The target is the RNA-binding protein KhpA: MRDLVLWLARELVERKDGVKVEVLERDRSTVLELSVAPDDLGRVIGRGGRTAKALRTVLDAAARREGRRAVLDILD

The starting binder is an antibody Fv: VH: QVQLQESGPGLVKPSQTLSLTCSFSGFSLSTKGQGVGWIRQPSGKGLEWLAHIHYDDSKNYNPSLKSRLTISKDTSKNQVSLKITSVTAADTAVYFCAHYDDNINAFAYWGQGTLVTVSS VL: DIQMTQSTSSLSASVGDRVTITCRASQSIGIRLNWYQQKPGKAVKLLIYYAKLLQSGVPSRFSGSGSGTDYTLTISSLQQEDFATYFCQQNYTDVLTFGQGTKLEIK

The two are predicted to dock like this:
């Protein structure tokens, strides 16, 4: 799950070295904290949040295949 | 040097159609990521988003007003138009157009606004 | 629709003060919050986007913070030109909504 989000975000941004994903285990879910350079926030969020929604959909599908729940948080 | 300027009728009678034009410079609606929106402000009140249109002709309308609103663009003239049908006194406001930037998801630059009064 | 609440409609402060203006969303909106400044007789100005990123040309005394449902705009040292009304605005959905505004008056 972490590597999937990292790979997708690196494809969307200009500053690939600014992409970081931290994994936080919580009682009911795994939280993935995606960080990108400030100038790249619009590329991972997209118009009206459409790109962020697509990322969450892909993450949800991957988590389900592993029998898990995952939440994506986009940070700066 | 993005600049936007609203033009409108000043005074409109109830039940008529209000037509507004936004003329802009410093960006083009042929460019990816660019858009224009309309926001209004009744006297002494807050801001109310009405609609916005993007370079690819995608449109979003305030759902409380959607049946009365039509937004359109003329890319070659650098103009965006808004029509509001069946106006009432509740439509009296200052109307702003603003540059919407898809990358920051914000109204980055605004016009000065134009007052429209709906009165018999 | 997502309601944006600015609980303070009017705030008075002196030049040099640190001022905070608050905004609350009716549901979580993450970082998808903007701040605007409206001065009489002038075009509305974008100050902050994505909760805390400063728009080009905005003085560094302005800053934004918050995520989730609670957000603040801070002016670290108030200047006379900062007399204005300040609006928050969410872009979490395609239905854009503004807070009611907070009028900042300088003593």
């Amino acid at each position: 799950m972490r590597d999937l989000v990292l790979w997708l975000a690196r494809e969307l941004v200009e500053r690939k070295d600014g992409v970081k994903v931290e994994v936080l285990e919580r009682d009911r879910s795994t939280v993935l904290e995606l960080s990108v350079a400030p100038d790249d926030l619009g590329r991972v969020i997209g118009r009206g949040g459409r790109t962020a929604k697509a990322l969450r959909t892909v993450l949800d599908a991957a988590a389900r295949r592993e029998g898990r729940r995952a939440v994506l948080d986009i940070l700066d | 040097q993005v600049q936007l300027q609203e033009s409108g009728p000043g005074l409109v009678k109830p039940s008529q159609t209000l037509s507004l034009t936004c003329s802009f410079s410093g960006f083009s609606l042929s460019t990816k990521g660019q858009g224009v929106g309309w926001i209004r402000q009744p006297s002494g009140k807050g801001l109310e988003w009405l609609a916005h249109i993007h370079y690819d002709d995608s449109k979003n309308y305030n759902p409380s007003l959607k049946s009365r609103l039509t937004i359109s663009k003329d890319t070659s003239k650098n103009q965006v138009s808004l029509k509001i049908t069946s106006v009432t006194a509740a439509d009296t406001a200052v109307y702003f157009c603003a540059h919407y930037d898809d990358n920051i998801n914000a109204f980055a630059y605004w016009g000065q606004g134009t007052l429209v009064t709906v009165s018999s | 629709d997502i309601q944006m609440t600015q609980s303070t409609s009017s705030l008075s402060a002196s030049v040099g003060d640190r001022v905070t203006i608050t905004c609350r969303a009716s549901q979580s909106i993450g970082i998808r919050l903007n701040w605007y400044q409206q001065k009489p007789g002038k075009a509305v100005k974008l100050l902050i986007y994505y909760a805390k990123l400063l728009q080009s040309g905005v003085p560094s005394r302005f800053s934004g913070s918050g995520s989730g449902t609670d957000y603040t705009l801070t002016i670290s040292s108030l200047q006379q030109e900062d007399f204005a009304t300040y609006f928050c605005q969410q872009n979490y959905t395609d239905v854009l909504t503004f807070g009611q505004g907070t009028k900042l008056e300088i003593k």

The site centres on a glycine-rich loop of KhpA, G46 to G49, which carries the positively charged R47. Helical stretches on either side supply nonpolar P38, L41 and I45 and basic R43, R50 and K53, while D76 ends the chain nearby. Binder residues are marked HC for the heavy chain or LC for the light chain, and are numbered sequentially along each chain rather than by an antibody scheme. Each trial makes one mutation in the parent, the best design so far. All the structures and binding changes here are computed, and none is measured.

Trial 1. Is N to Y at HC position 105 expected to enhance or reduce affinity?

Result: It is expected to reduce it sharply. In the parent, this CDR-H3 asparagine hydrogen-bonds to the backbone of target G46 and G48. With tyrosine, the binder cannot be placed reliably. Glycines let a partner approach very closely, so a large ring may simply have no room here.

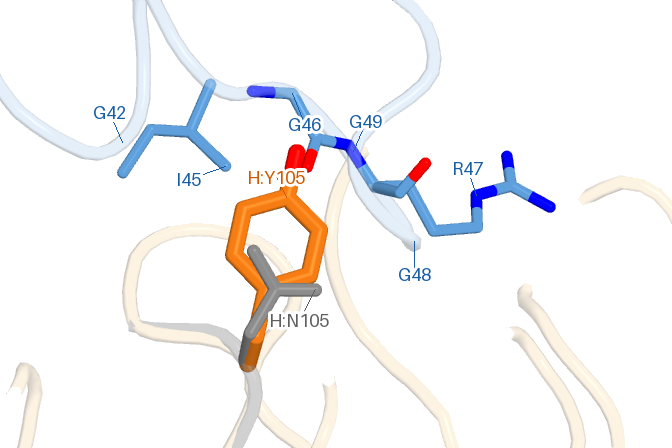
N to Y at HC position 105, laid onto the parent's pose, with the old side chain gray, the new one orange, and target G42 and I45 to G49 blue. In every panel, a dashed line is a polar contact in that particular model; only those that persist from model to model count as bonds in the text.

Trial 2. Does R to F at LC position 32 strengthen predicted binding?

Result: No, predicted binding gets much weaker. The CDR-L1 arginine only grazes target I45, G48, G49 and A52. That patch is largely nonpolar, yet the phenylalanine variant has no dependable pose. Perhaps a rigid ring is the wrong shape for it.

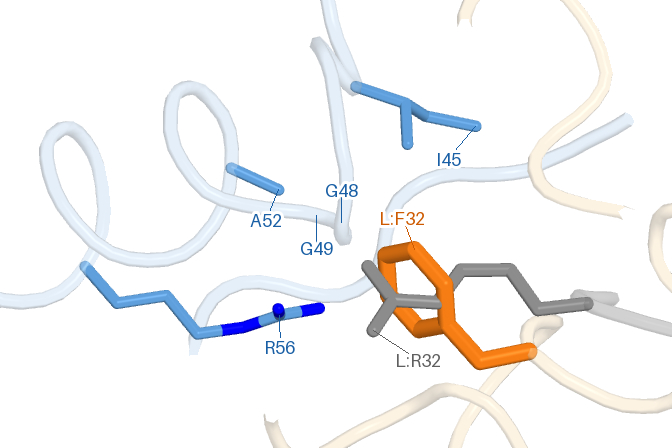
R to F at LC position 32, beside target I45, G48, G49, A52 and R56.

Trial 3. Good or bad for modelled binding: I to Y at LC position 31?

Result: Very bad. The isoleucine, also in CDR-L1, rests against target L41 and I45, matching hydrocarbon with hydrocarbon. Tyrosine leaves the docking uncertain, possibly because its longer, flatter side chain and polar tip fit this surface poorly.

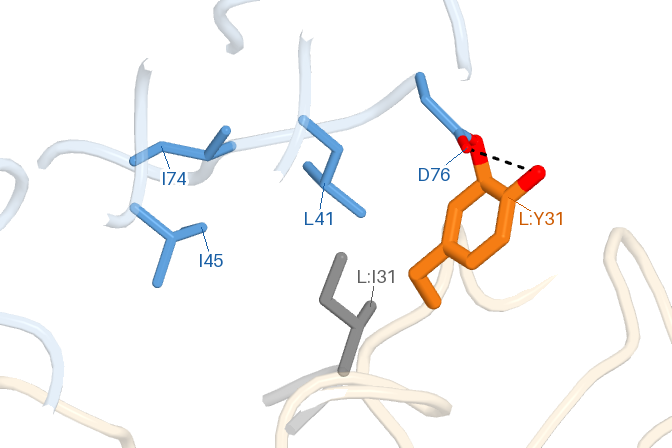
I to Y at LC position 31, with target L41, I45, I74 and D76.

Trial 4. Would R to N at LC position 32 make the binder better?

Result: Probably not; it looks far worse. The arginine's light contact around target I45 and G49 gives way to a complex too uncertain to read. Asparagine is small, so bulk cannot be the only concern at this position. A short polar amide may find little to pair with beside I45.

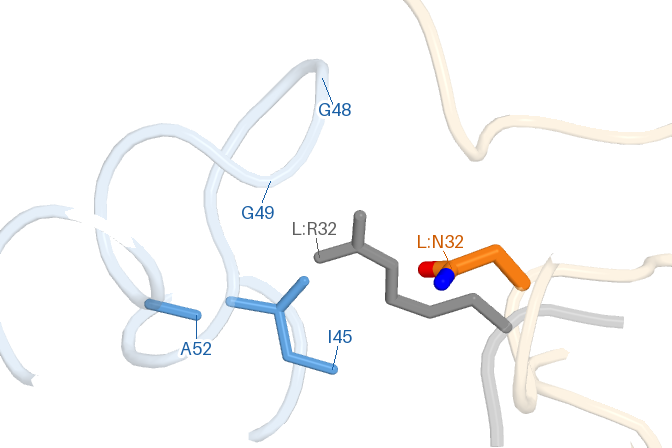
R to N at LC position 32, near target I45, G48, G49 and A52.

Trial 5. What is the predicted consequence of L to F at LC position 53?

Result: Decline. This CDR-L2 leucine lies against target P38. Aromatic rings often sit well on proline, but the variant yields no trustworthy pose, so the contacts leave the loss unexplained.

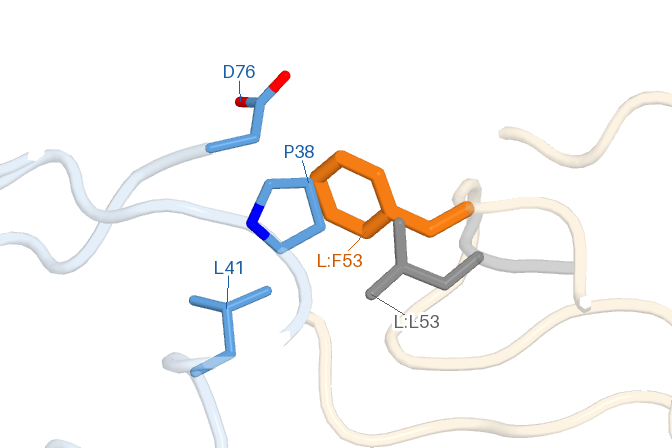
L to F at LC position 53, with target P38, L41 and D76.

Trial 6. Is D to S at HC position 102 predicted to improve on the parent?

Result: No, it is a large step backward. The CDR-H3 aspartate presses against target R47 and forms a salt bridge with it. Serine is shorter and neutral, and the variant has no clear binding position. Losing the charge pairing is the likely cause.

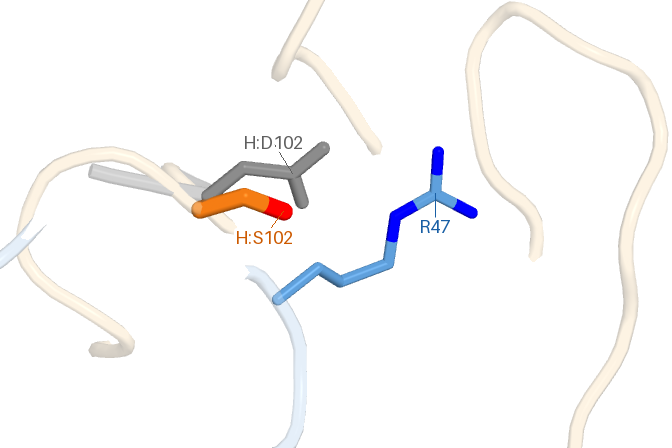
D to S at HC position 102, laid onto the parent's pose beside target R47.

Trial 7. Should we expect Y to D at LC position 92 to raise or lower affinity?

Result: It is expected to raise it, and this variant becomes the parent. The CDR-L3 tyrosine merely brushes target G48. Aspartate forms a salt bridge with target K53, and its backbone hydrogen-bonds to the same lysine, so an underused ring gives way to a complementary charge.

Other contacts shift too. HC N103 now hydrogen-bonds to the backbone of target P38 and leans on D39, while HC K32 comes close to the like-charged target R43. LC I31 loses its packing on L41 and I45, and HC N105 its bond to G48. The gain probably reflects the balance of these changes.

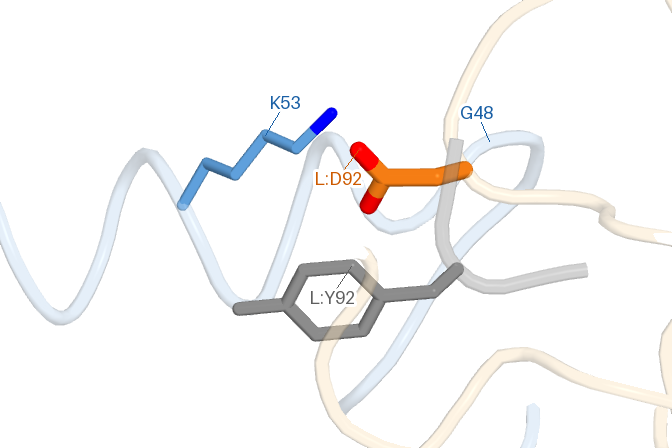
Y to D at LC position 92, with target G48 and K53.

Trial 8. Does D to E at LC position 92 tighten the computed binding?

Result: No, computed binding becomes far weaker. Glutamate keeps the negative charge and adds just one methylene group, yet the aspartate's bonds to target K53 are replaced by no reliable arrangement. Reach and geometry seem to matter here as well as charge.

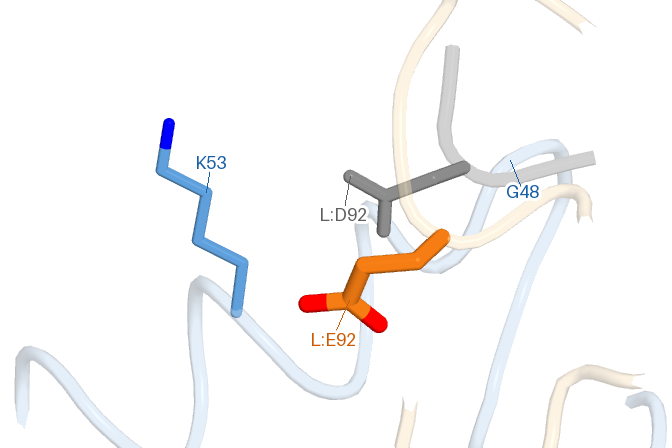
D to E at LC position 92, with target G48 and K53.

Trial 9. Is H to R at HC position 54 good or bad for predicted binding?

Result: Bad, by a wide margin. This CDR-H2 histidine sits against target R47, and the arginine variant cannot be docked with any certainty. A long, positive side chain beside another arginine could both repel it and spoil the fit that the ring provides.

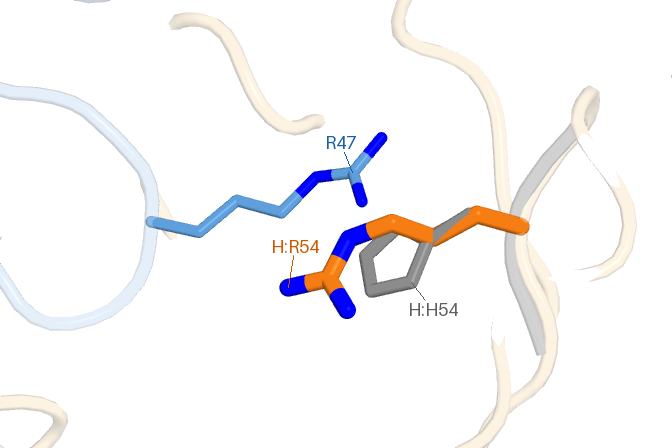
H to R at HC position 54, laid onto the parent's pose next to target R47.

Trial 10. Would S to E at HC position 58 give a better binder?

Result: Probably, yes, and the mutation is carried forward. The CDR-H2 serine hydrogen-bonds to target R47. Glutamate lies along R47 and forms salt bridges with both it and target R50, while HC H54 gains a hydrogen bond to R47. Extra length and a negative charge appear well suited to these neighbouring arginines.

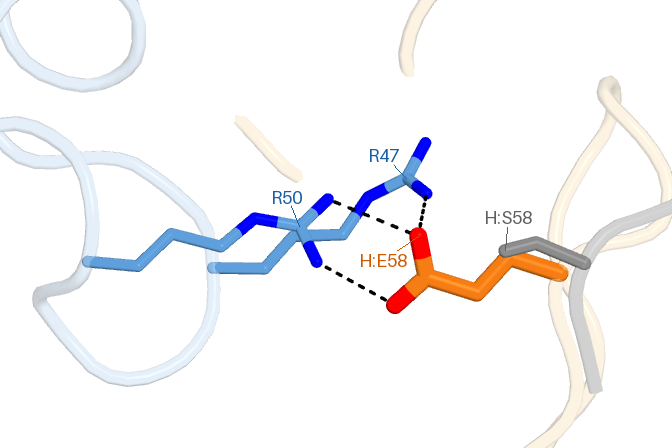
S to E at HC position 58, with target R47 and R50.

Trial 11. What verdict sums up the modelled effect of R to V at LC position 32?

Result: Improvement. In the parent, the arginine lies on target G49, with its positive charge close to target R56. Valine removes that likely repulsion and nestles against I45. LC I31 regains L41 and I45, and HC N105 regains its bond to G48. Meanwhile HC K32 moves away from R43, and HC N103 lets go of P38 and D39.

Phenylalanine and asparagine also remove the charge, though in an earlier parent, and both fare badly. That suggests the position needs something both compact and nonpolar. The valine variant is the new parent.

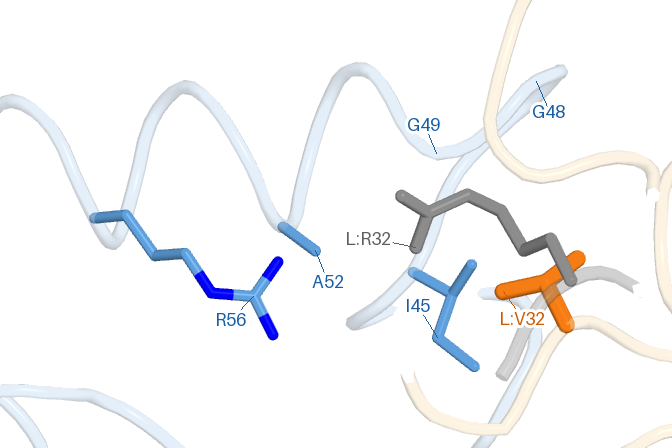
R to V at LC position 32, among target I45, G48, G49, A52 and R56.

Trial 12. Is D to Y at LC position 92 predicted to be an advance on the parent?

Result: No, a step backward. In this parent the aspartate holds target K53 through a backbone hydrogen bond, without the earlier salt bridge. Restoring tyrosine trades that bond for glancing contact with target G48, G49 and R56. The preference for aspartate thus survives the intervening mutations.

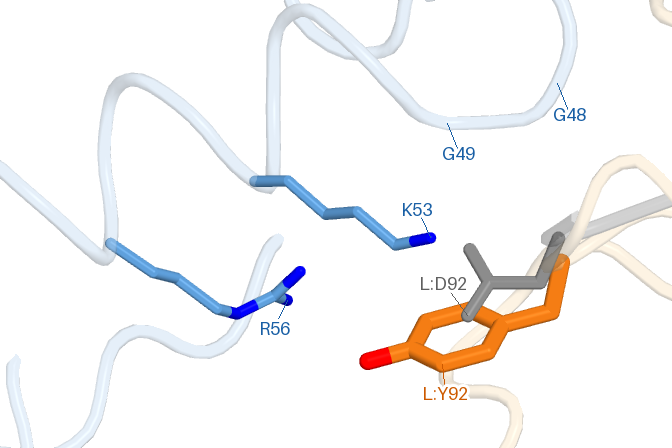
D to Y at LC position 92, with target G48, G49, K53 and R56.

Trial 13. Is D to I at HC position 56 expected to be affinity-enhancing or affinity-reducing?

Result: Expected to be strongly reducing. The CDR-H2 aspartate forms a salt bridge with target R47, which isoleucine hardly reaches. HC Y100 comes to rest on R47, evidently without making up the loss. As at HC position 102, this arginine seems to need an acidic partner.

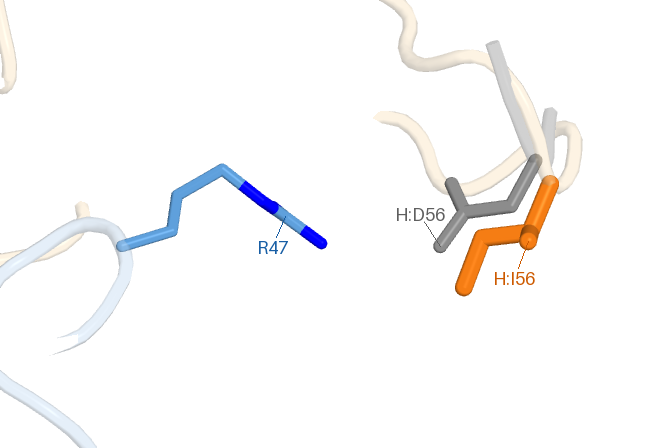
D to I at HC position 56, beside target R47.

Trial 14. Does T to D at LC position 93 strengthen binding in the prediction?

Result: No, predicted binding gets weaker. The CDR-L3 threonine makes a backbone-to-backbone hydrogen bond with target G48. Aspartate keeps it and adds packing and a salt bridge with target R50, which looks attractive locally.

Elsewhere, however, HC H54 loses its hydrogen bond to R47, LC I31 leaves L41 and D76, and HC K32 approaches R43 again. HC N103 recovers its contacts with P38 and D39. The new salt bridge may come with a shift that costs more than it earns.

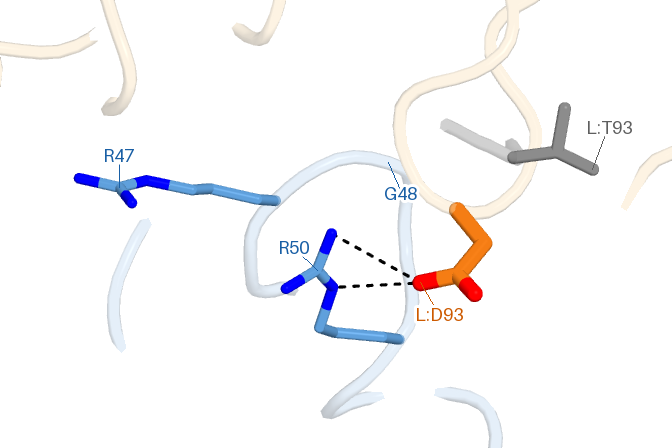
T to D at LC position 93, with the parent laid onto the new pose near target R47, G48 and R50.

Trial 15. Good or bad for computed binding: N to S at HC position 105?

Result: Neither, so the parent keeps its asparagine. Serine gives up the hydrogen bonds to the backbone of target G46 and G48 and only skims G46. Those bonds apparently add little net benefit, which supports bulk as the trouble with tyrosine in trial 1.

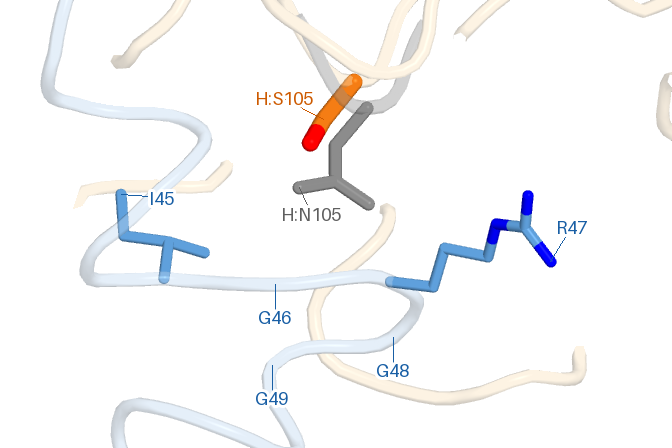
N to S at HC position 105, alongside target I45 to G49.

Trial 16. Would H to E at HC position 54 improve the binder?

Result: Probably not; it looks much worse. Histidine both touches and hydrogen-bonds to target R47, whereas glutamate makes no lasting contact with the target. With HC D56, E58 and D102 already around R47, another acid may just crowd like charges together. Since arginine also does poorly, the ring itself may be what matters.

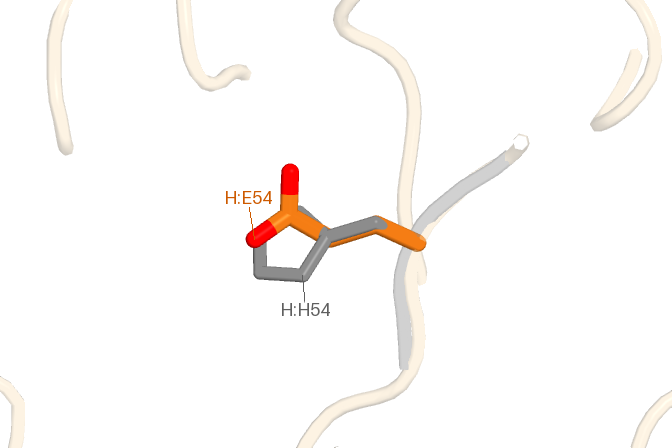
H to E at HC position 54, with the parent laid onto the new pose and no target residue near enough to draw.

Trial 17. How does T to H at LC position 93 affect predicted binding?

Result: Decline. The backbone hydrogen bond to target G48 disappears, leaving faint contact with G48 and K53. LC I31 slips off L41 and D76, and LC V32 off I45. HC K32 again nears R43 as HC N103 returns to P38 and D39. Both replacements for threonine disturb CDR-L1 packing, hinting that it helps seat the light chain.

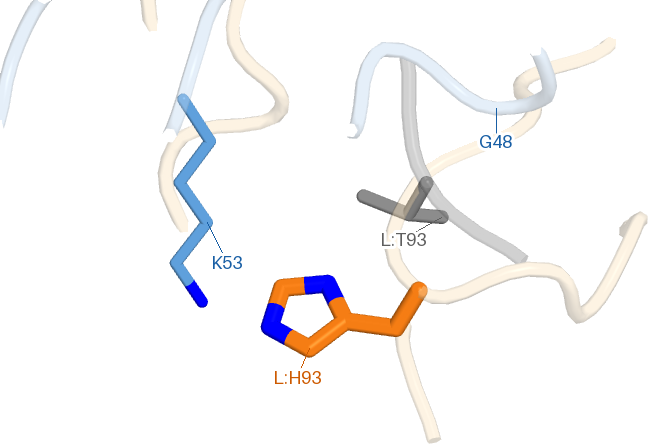
T to H at LC position 93, with target G48 and K53.

Trial 18. Is Y to E at HC position 100 predicted to outdo the parent?

Result: No, they are roughly equal, and the mutation is not kept. The CDR-H3 tyrosine has only marginal contact with target G48, and glutamate finds no consistent partner. There seems to be little to lose here, and nothing to gain from an unpaired charge.

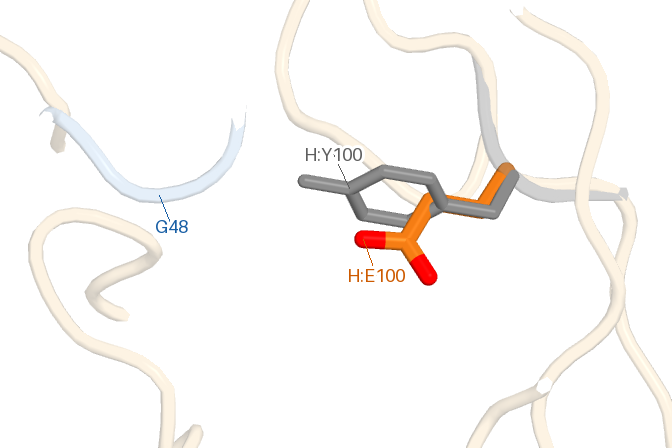
Y to E at HC position 100, near target G48.

The best design overall is the variant from trial 11, which combines Y to D at LC position 92, S to E at HC position 58 and R to V at LC position 32. It is predicted to bind far better than the start, and its interface is modelled with confidence.

Its sequence is: VH: QVQLQESGPGLVKPSQTLSLTCSFSGFSLSTKGQGVGWIRQPSGKGLEWLAHIHYDDEKNYNPSLKSRLTISKDTSKNQVSLKITSVTAADTAVYFCAHYDDNINAFAYWGQGTLVTVSS VL: DIQMTQSTSSLSASVGDRVTITCRASQSIGIVLNWYQQKPGKAVKLLIYYAKLLQSGVPSRFSGSGSGTDYTLTISSLQQEDFATYFCQQNDTDVLTFGQGTKLEIK

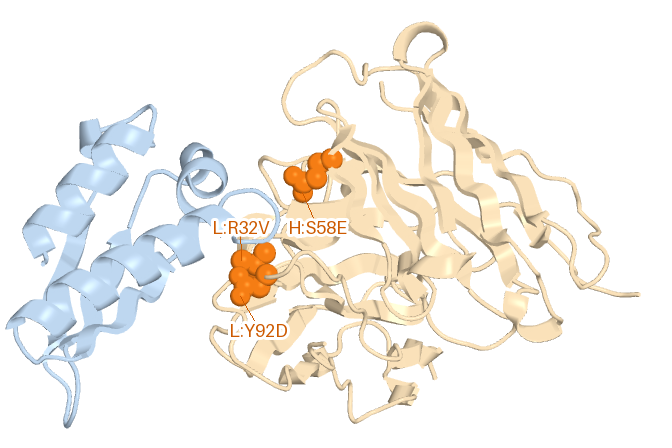
The whole final complex, with the target pale blue, the binder pale orange and the side chains that differ from the start as orange spheres.

So what does KhpA want from a binder? The predictions favor well-placed acids around its basic residues. HC D56, E58 and D102 surround target R47, with the ring of HC H54 alongside, while HC E58 and LC D94 pair with target R50. Facing target K53, LC position 92 does better with aspartate than with glutamate or tyrosine.

On the nonpolar patch at target L41 and I45, they favor the compact, branched LC I31 and V32, next to LC Y50 and with LC K52 pairing with target D76. Leucine is preferred to phenylalanine at LC position 53. Along the glycine-rich loop, they favor threonine at LC position 93 and a small residue, asparagine or serine, at HC position 105.

The predictions argue against new aromatic rings at these close contacts, a short polar residue at LC position 32, positive charges beside the target's arginines, and removing the acids around R47. Nor do they reward negative charge for its own sake: an added acid appears to help only when it reaches a partner without costing more elsewhere in the interface.